Student: A methionine sits on a strand of this site, with aromatic and aliphatic side chains nearby. The target is a bacterial transcription activator effector binding domain-containing protein from Ruminococcus.

Its sequence: MQILKNQMISRNNLVICKKKISQTDIFKFIRYASDNIRALDLEISDNVMFTTLKSEDGDLTEVIIPVNGKVKPNGDFEYQPMFRLINAVTIRHEGSFEVIGSTEKKLTEYIEDNHFEPITGPYYVVVRNDTENRDDSIIDIYIGVNYNVL

The starting minibinder, 85 residues long: GTLPGFTIRLRERDGDRYRFDLRLDGRRYEFRATVLDPTTIEFDIFDVDADPPFQFAFHFPSTDPPDIFFQKNAGYFRDLLRVGQ

Predicted starting complex, target first:
């Protein structure tokens, strides 16, 4: 089991794109957002991240794109100067994104077994995404936790 | 438990929107919380003393209202702010 504790994500200069989309459309949306960023002559400076929030009106996907400088927000995206996630437990998913749920389950069972309290929902860091071969993805899953002290 | 050097005060509540003033080790922060639905809180965190003020936001799964959620998880937020100092 390749679970790591006490992990952190800290990134500056982020473009935030939010859209209600199905899980099957996440990478299409990431590509669309990334292409729009590059069309603005911006450089993506680190791995793209995303999170999905369930709501009564459907799932909201938030894509977080690190860029090389400040960005003027427009109607389609927001600019956030910093993203920071601390005290995270993480696991690497290698393979098809369609089965990432089994990898995520290992992480959530680890949290439960160790009596940690999850604070954030899962954040997904896209290390590798082959749009022509989706069976060959590398995605790191991060969950920020409180370590219980009893 | 008690968190020395870290004080939190609810300043305003307008429906689903909450505003908190925080002090940590002499620095000031403003937290703005929005209840997006019964299970989701969005926090926007501003470093009031920075120029320009910087912001980052998170979505937290919670059925607690923001003031209760924040009190239950004050240690996480303290540590989050301290990493940035």
């Amino acid at each position: 089991m390749q679970i790591l504790k006490n992990q952190m994500i800290s990134r500056n200069n982020l473009v935030i794109c939010k859209k209600k989309i199905s899980q099957t459309d996440i990478f299409k949306f990431i590509r669309y957002a990334s292409d729009n960023i590059r069309a603005l002559d911006l450089e993506i400076s680190d791995n793209v991240m995303f999170t999905t929030l369930k709501s009564e009106d459907g799932d909201l996907t938030e894509v977080i794109i690190p860029v090389n400088g400040k960005v003027k927000p427009n109607g389609d995206f927001e600019y956030q100067p910093m993203f920071r996630l601390i005290n995270a437990v993480t696991i690497r998913h290698e393979g098809s994104f369609e089965v990432i749920g089994s990898t995520e389950k290992k992480l959530t069972e680890y949290i439960e077994d160790n009596h940690f309290e999850p604070i954030t929902g899962p954040y997904y860091v896209v290390v590798r995404n082959d749009t022509e071969n989706r069976d060959d993805s590398i995605i790191d899953i991060y969950i920020g936790v409180n370590y219980n002290v009893l | 438990g008690t968190l020395p050097g870290f004080t939190i005060r609810l300043r305003e509540r307008d429906g689903d929107r909450y505003r908190f003033d925080l002090r940590l080790d002499g620095r000031r922060y403003e937290f703005r919380a929005t209840v997006l639905d019964p299970t989701t809180i969005e926090f926007d965190i501003f470093d009031v003393d920075a120029d320009p003020p910087f912001q980052f936001a998170f979505h937290f799964p919670s059925t607690d209202p923001p003031d209760i959620f924040f009190q239950k998880n004050a240690g996480y937020f303290r540590d989050l702010l301290r990493v940035g100092q």

How should I read the substitutions made in this binder?

Tutor: Every structure and every change in binding here is a prediction, not a measurement. Each step is built on, and compared with, the template, the best design so far.

Student: The first step puts leucine in place of Gln55, on the binder's fifth strand. The glutamine only grazes the target's Gln80, Pro81 and Met82.

Tutor: Predicted affinity increases greatly, and this becomes the template. Leu55 rests against Met82, probably because a nonpolar side chain suits methionine better than an amide does. Binder Ala57 also gains a backbone hydrogen bond to Gln80.

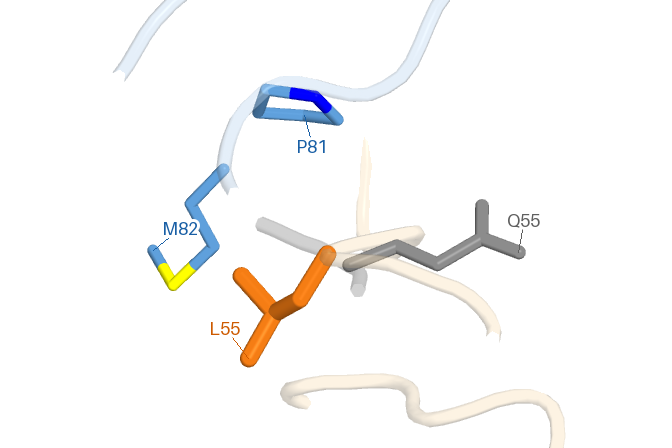
Leucine (orange) in place of Gln55 (gray), with target Pro81 and Met82 (blue). These views use one predicted model apiece and draw its polar contacts as dashes; the text goes by what most predictions agree on, which may be fewer bonds.

Student: What about methionine in place of Phe56, which lies against target Gln80 and Met82?

Tutor: It is predicted to improve binding and is kept. Met56 holds both contacts and adds target Phe83, perhaps because a flexible chain fits where a rigid ring cannot.

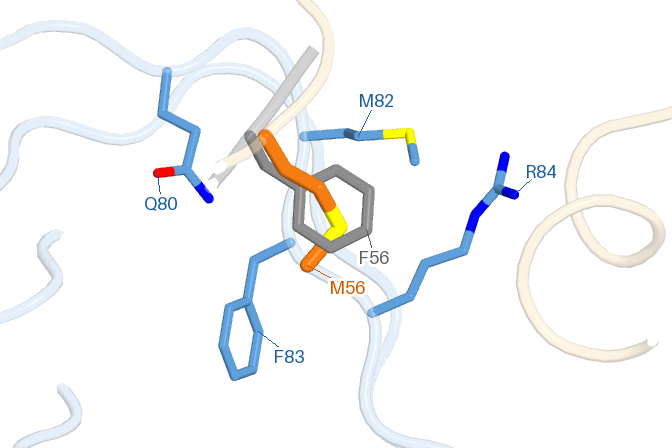
Methionine in place of Phe56, with target Gln80, Met82, Phe83 and Arg84.

Student: And arginine in place of His59, which touches target Leu53 and hydrogen-bonds to Glu62?

Tutor: That is predicted to be neutral, so histidine stays. Arginine keeps the Leu53 contact and forms a salt bridge with Glu62, but approaches the target's positive Lys18, which may cancel the gain.

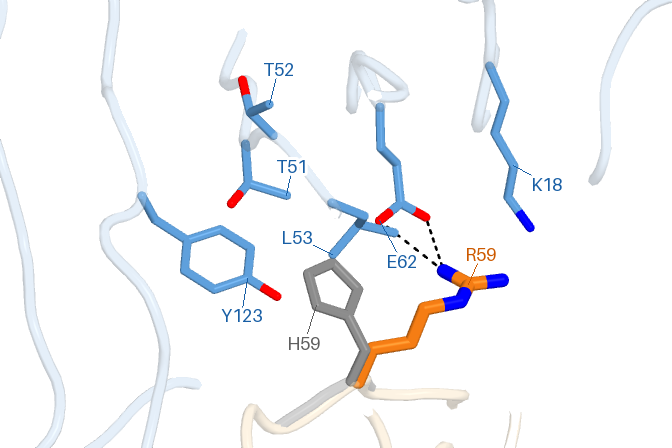
Arginine in place of His59, with target Lys18, Leu53 and Glu62.

Student: Next come threonine in place of Asp37, arginine in place of Pro61 and isoleucine in place of Gly84. On the target, Asp37 skims Lys54 through Glu56, Pro61 meets Thr120 and Gly121, and Gly84 brushes Arg84.

Tutor: The predicted effect is positive, and all three carry forward. Arg61 keeps proline's contacts and hydrogen-bonds to the backbones of target Thr52 and Ile119, the latter through its own backbone, which now has the NH that proline lacks. Ile84, on the binder's helix, reaches target Met82, while Thr37 remains peripheral. This step alone cannot divide the credit.

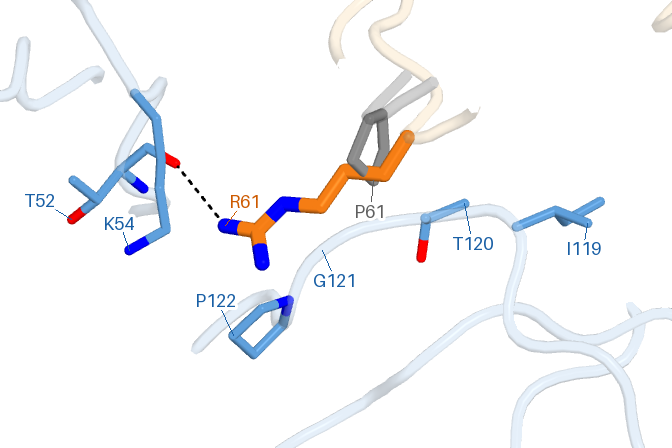
Arginine in place of Pro61, with target Thr52, Ile119, Thr120 and Gly121.

Student: Binder Phe58 nestles among target Phe83, Leu85, Thr120 and Tyr123. What does isoleucine in its place do?

Tutor: Predicted affinity hardly changes, and the template stands. Of those partners, isoleucine retains only Phe83. New contacts elsewhere, including a backbone hydrogen bond from binder His59 to Tyr123, may compensate.

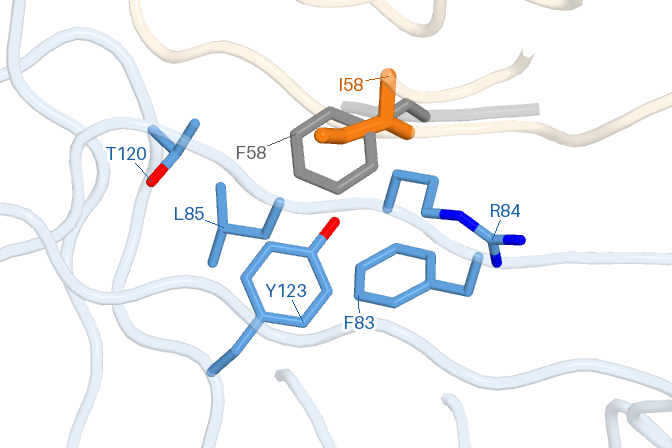
Isoleucine in place of Phe58, with target Phe83, Leu85, Thr120 and Tyr123.

Student: What of asparagine in place of His59, which in this template touches just target Leu53?

Tutor: It is equivalent by the score and is not adopted. Asparagine also reaches Leu53, so that contact apparently needs no ring.

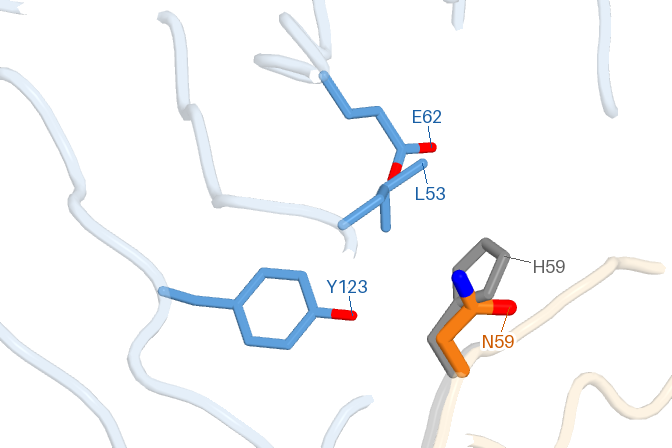
Asparagine in place of His59, with target Leu53, Glu62 and Tyr123.

Student: And serine in place of Ala57, whose backbone bonds to target Gln80?

Tutor: The predicted effect is neutral, so alanine remains. The bond persists, presumably because either small side chain leaves the backbone in position.

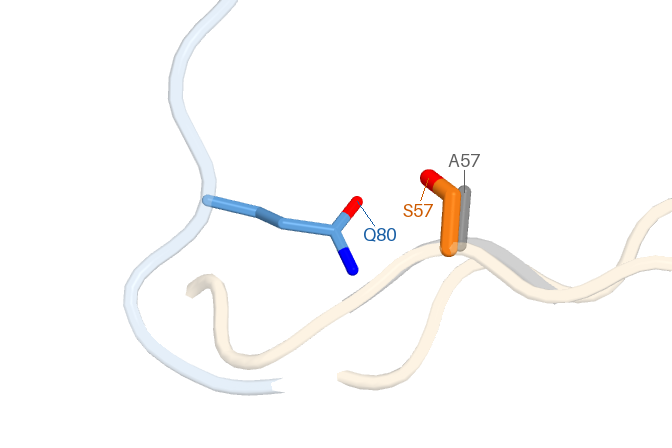
Serine in place of Ala57, with target Gln80.

Student: Now take methionine in place of Leu55, histidine in place of Phe58 and tryptophan in place of Phe69. Leu55 touches target Met82 and pairs with its backbone, Phe58 sits in the target's Phe83 patch, and Phe69 meets target Ile119.

Tutor: Together they are predicted to impair binding and are dropped. Met55 and Trp69 preserve the old contacts, but His58 loses target Leu85, and binder Arg61 loses its bond to target Thr52. A polar ring may suit that patch poorly, though no substitution can be singled out.

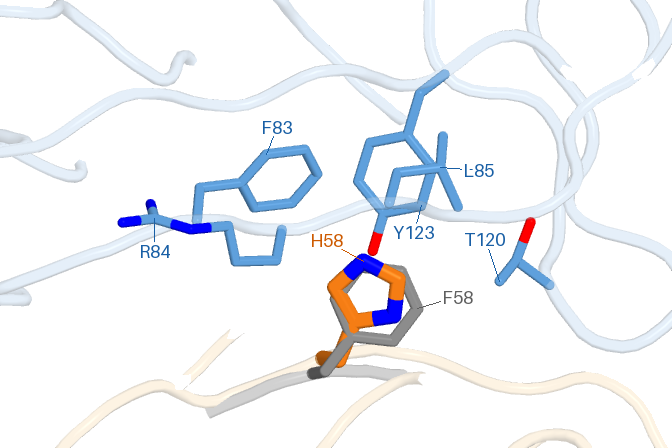
Histidine in place of Phe58, with target Phe83, Leu85, Thr120 and Tyr123.

Student: How about arginine in place of Thr37, glutamate in place of Leu55 and methionine in place of Ala57? On the target, Thr37 grazes Lys54 and Ser55, Leu55 holds Met82, and Ala57 bonds to Gln80.

Tutor: This variant is inferior by the score and is set aside. Arg37 gains a backbone pairing with target Glu56, and Met57 keeps the Gln80 bond, but Glu55 loses both packing and pairing with Met82. Putting a charge beside that methionine is a plausible cause.

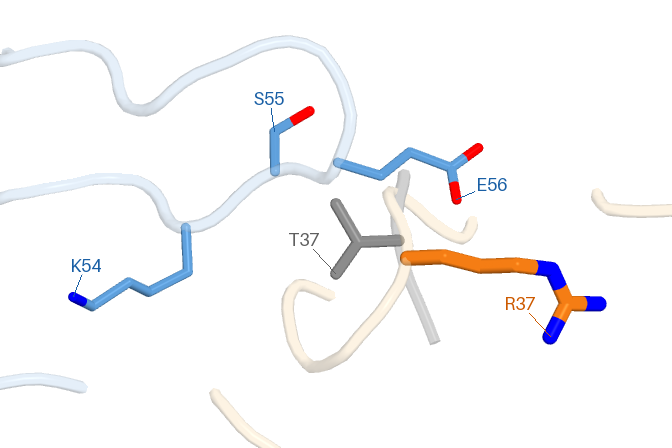
Arginine in place of Thr37, with target Lys54, Ser55 and Glu56.

Student: What happens with aspartate in place of Ile84, which leans on target Met82?

Tutor: Predicted affinity decreases, so isoleucine stays. Aspartate finds no lasting partner, and binder Val83 loses target Ile86. This suggests that nonpolar cover for Met82 from the helix matters.

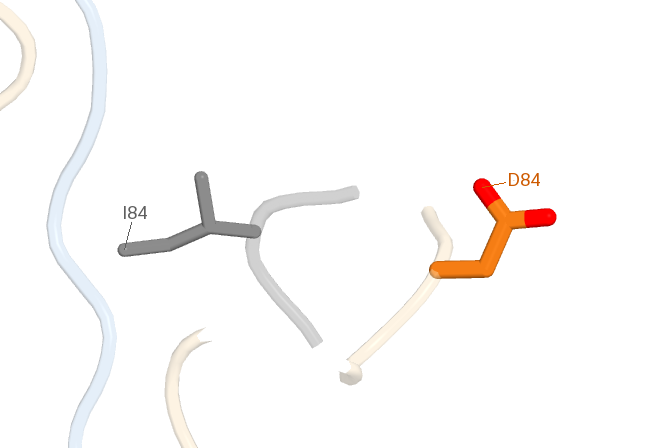
Aspartate in place of Ile84, with the old binder laid onto the new pose and no target residue near enough to draw.

Student: And asparagine in place of Thr40, which only brushes target Lys54?

Tutor: It is predicted to be neutral, leaving the template unchanged. Asn40 meets target Leu53 while binder Arg61 loses its bond to target Thr52, possibly an even trade.

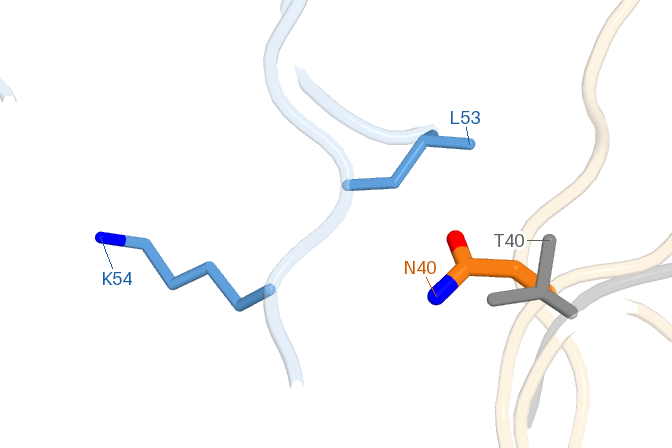
Asparagine in place of Thr40, with target Leu53 and Lys54.

Student: Suppose we combine serine in place of Ala57, isoleucine in place of Phe58 and alanine in place of His59. The old residues contact the target's Gln80, Phe83 patch and Leu53, respectively.

Tutor: Predicted affinity is about the same, and none is kept. The Gln80 bond survives, Ile58 touches only Phe83, and Ala59 scarcely reaches the target. A new salt bridge between binder Glu42 and target Lys18 may offset the lost packing.

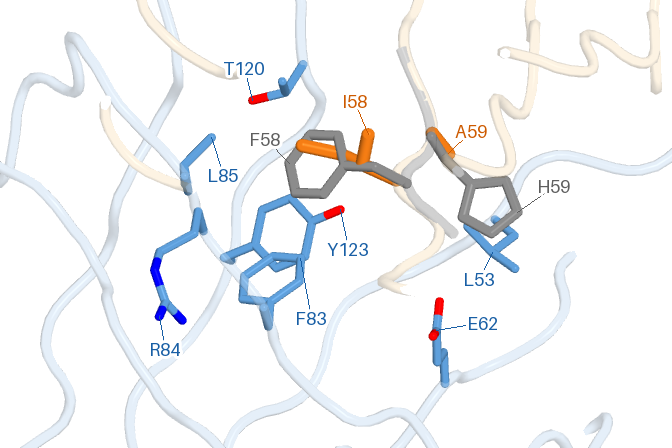
Isoleucine in place of Phe58 and alanine in place of His59, with target Leu53, Glu62, Phe83 and Tyr123.

Student: Then comes valine in place of Leu22, valine in place of Thr40 and glutamine in place of Phe58. Leu22 has no stable target contact, Thr40 skims target Lys54, and Phe58 occupies its usual patch.

Tutor: The result is level by the score, so the template holds. Val22 stays off the interface and Val40 reaches target Leu53. Gln58 touches target Phe83 and Tyr123 and hydrogen-bonds to the backbone of Arg84, perhaps making up for the missing ring.

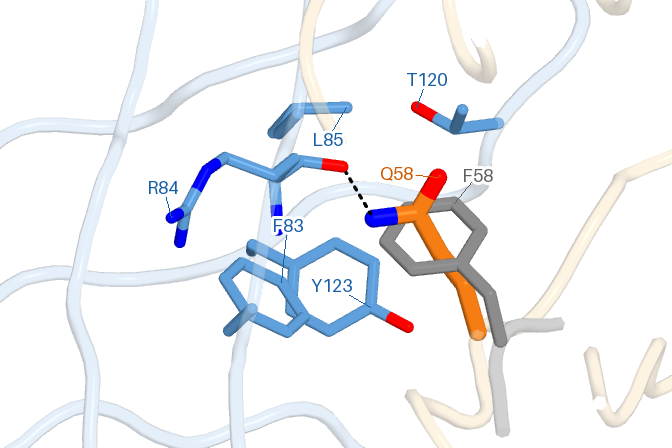
Glutamine in place of Phe58, with target Phe83, Arg84 and Tyr123.

Student: What about leucine in place of Ala57, leucine in place of Arg61 and asparagine in place of Leu80? On the target, Ala57 bonds to Gln80, Arg61 bonds to Thr52 and Ile119, and Leu80 lies against Arg84 and Ile86.

Tutor: The set is predicted to be strongly deleterious and is discarded. Leu57 loses the Gln80 bond, and Leu61 loses Thr52 while keeping Ile119. Asn80 still touches Ile86 but trades packing against Arg84 for a bond to its backbone. Strand and helix may both loosen, with each substitution's share unknown.

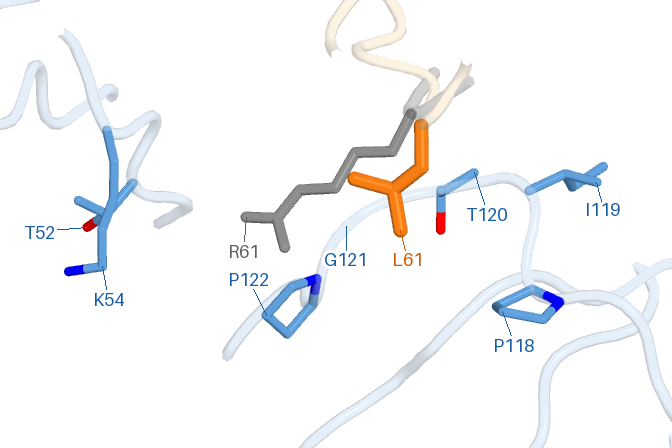
Leucine in place of Arg61, with target Thr52, Ile119, Thr120 and Gly121.

Student: Consider valine in place of Phe43, which has no persistent target contact, with isoleucine in place of Phe58, in the target's Phe83 patch.

Tutor: The pair is predicted to be beneficial and joins the template. Ile58 contacts target Phe83, Leu85 and Tyr123, and binder Leu36, Thr37 and Thr40 settle against target Leu53. Since Ile58 alone is neutral, Val43 seems to matter despite staying off the interface, perhaps by letting the binder's sheet shift.

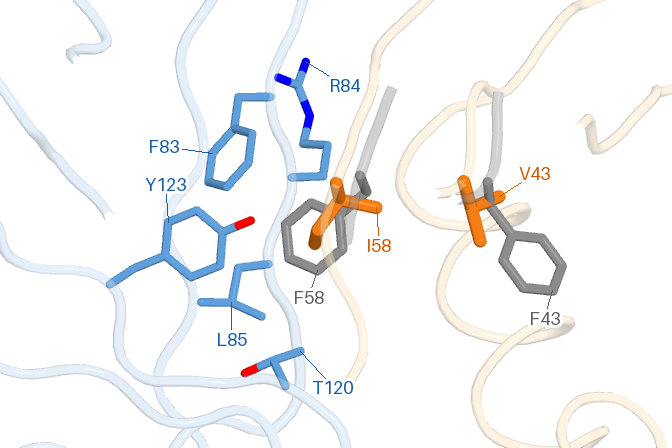
Isoleucine in place of Phe58 and valine in place of Phe43, with target Phe83, Leu85 and Tyr123.

Student: And phenylalanine in place of Thr40, which now touches target Leu53?

Tutor: The predicted effect is negligible, so threonine stays. The ring adds target Gly121 and Pro122, but binder Arg61 loses target Thr120, so the changes may balance.

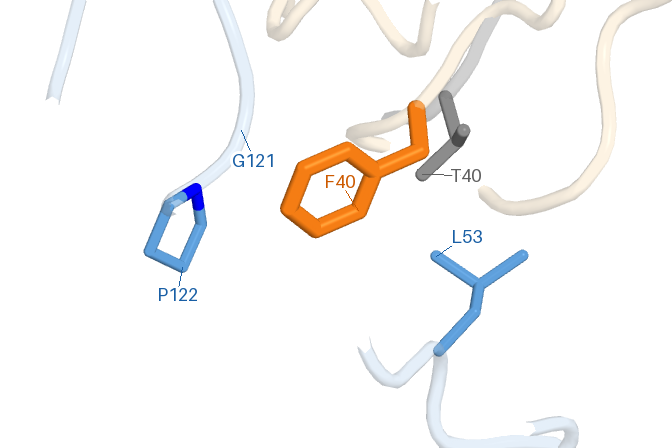
Phenylalanine in place of Thr40, with target Leu53, Gly121 and Pro122.

Student: Which design is best overall?

Tutor: The one carrying Thr37, Val43, Leu55, Met56, Ile58, Arg61 and Ile84, which is far superior to the start by the score.

Its sequence: GTLPGFTIRLRERDGDRYRFDLRLDGRRYEFRATVLTPTTIEVDIFDVDADPPFLMAIHFRSTDPPDIFFQKNAGYFRDLLRVIQ

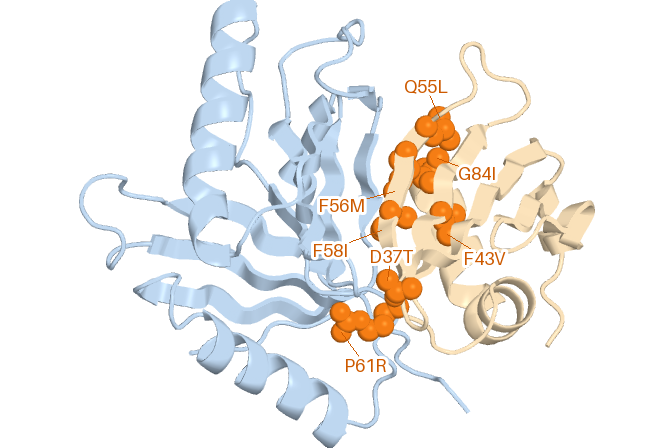
The final complex, with the target pale blue, the binder pale orange and side chains that differ from the start as orange spheres.

Student: So what does this target want from a binder?

Tutor: The predictions favor a strand anchored by backbone hydrogen bonds at binder positions 55, 57, 59 and 61, with nonpolar side chains around target Met82 and Phe83. Leu55 has the strongest support, and Met56 and Ile84 also earn their places individually. Ile58 is favored together with Val43. On the binder's helix, Tyr76, Leu80 and Val83 cover target Ile86.

Binder positions 40 and 59 tolerate varied side chains, and 57 accepts alanine or serine. The predictions disfavor aspartate at 84 and, on evidence from combinations only, glutamate at 55, bulk at 57, and giving up Arg61 and Leu80.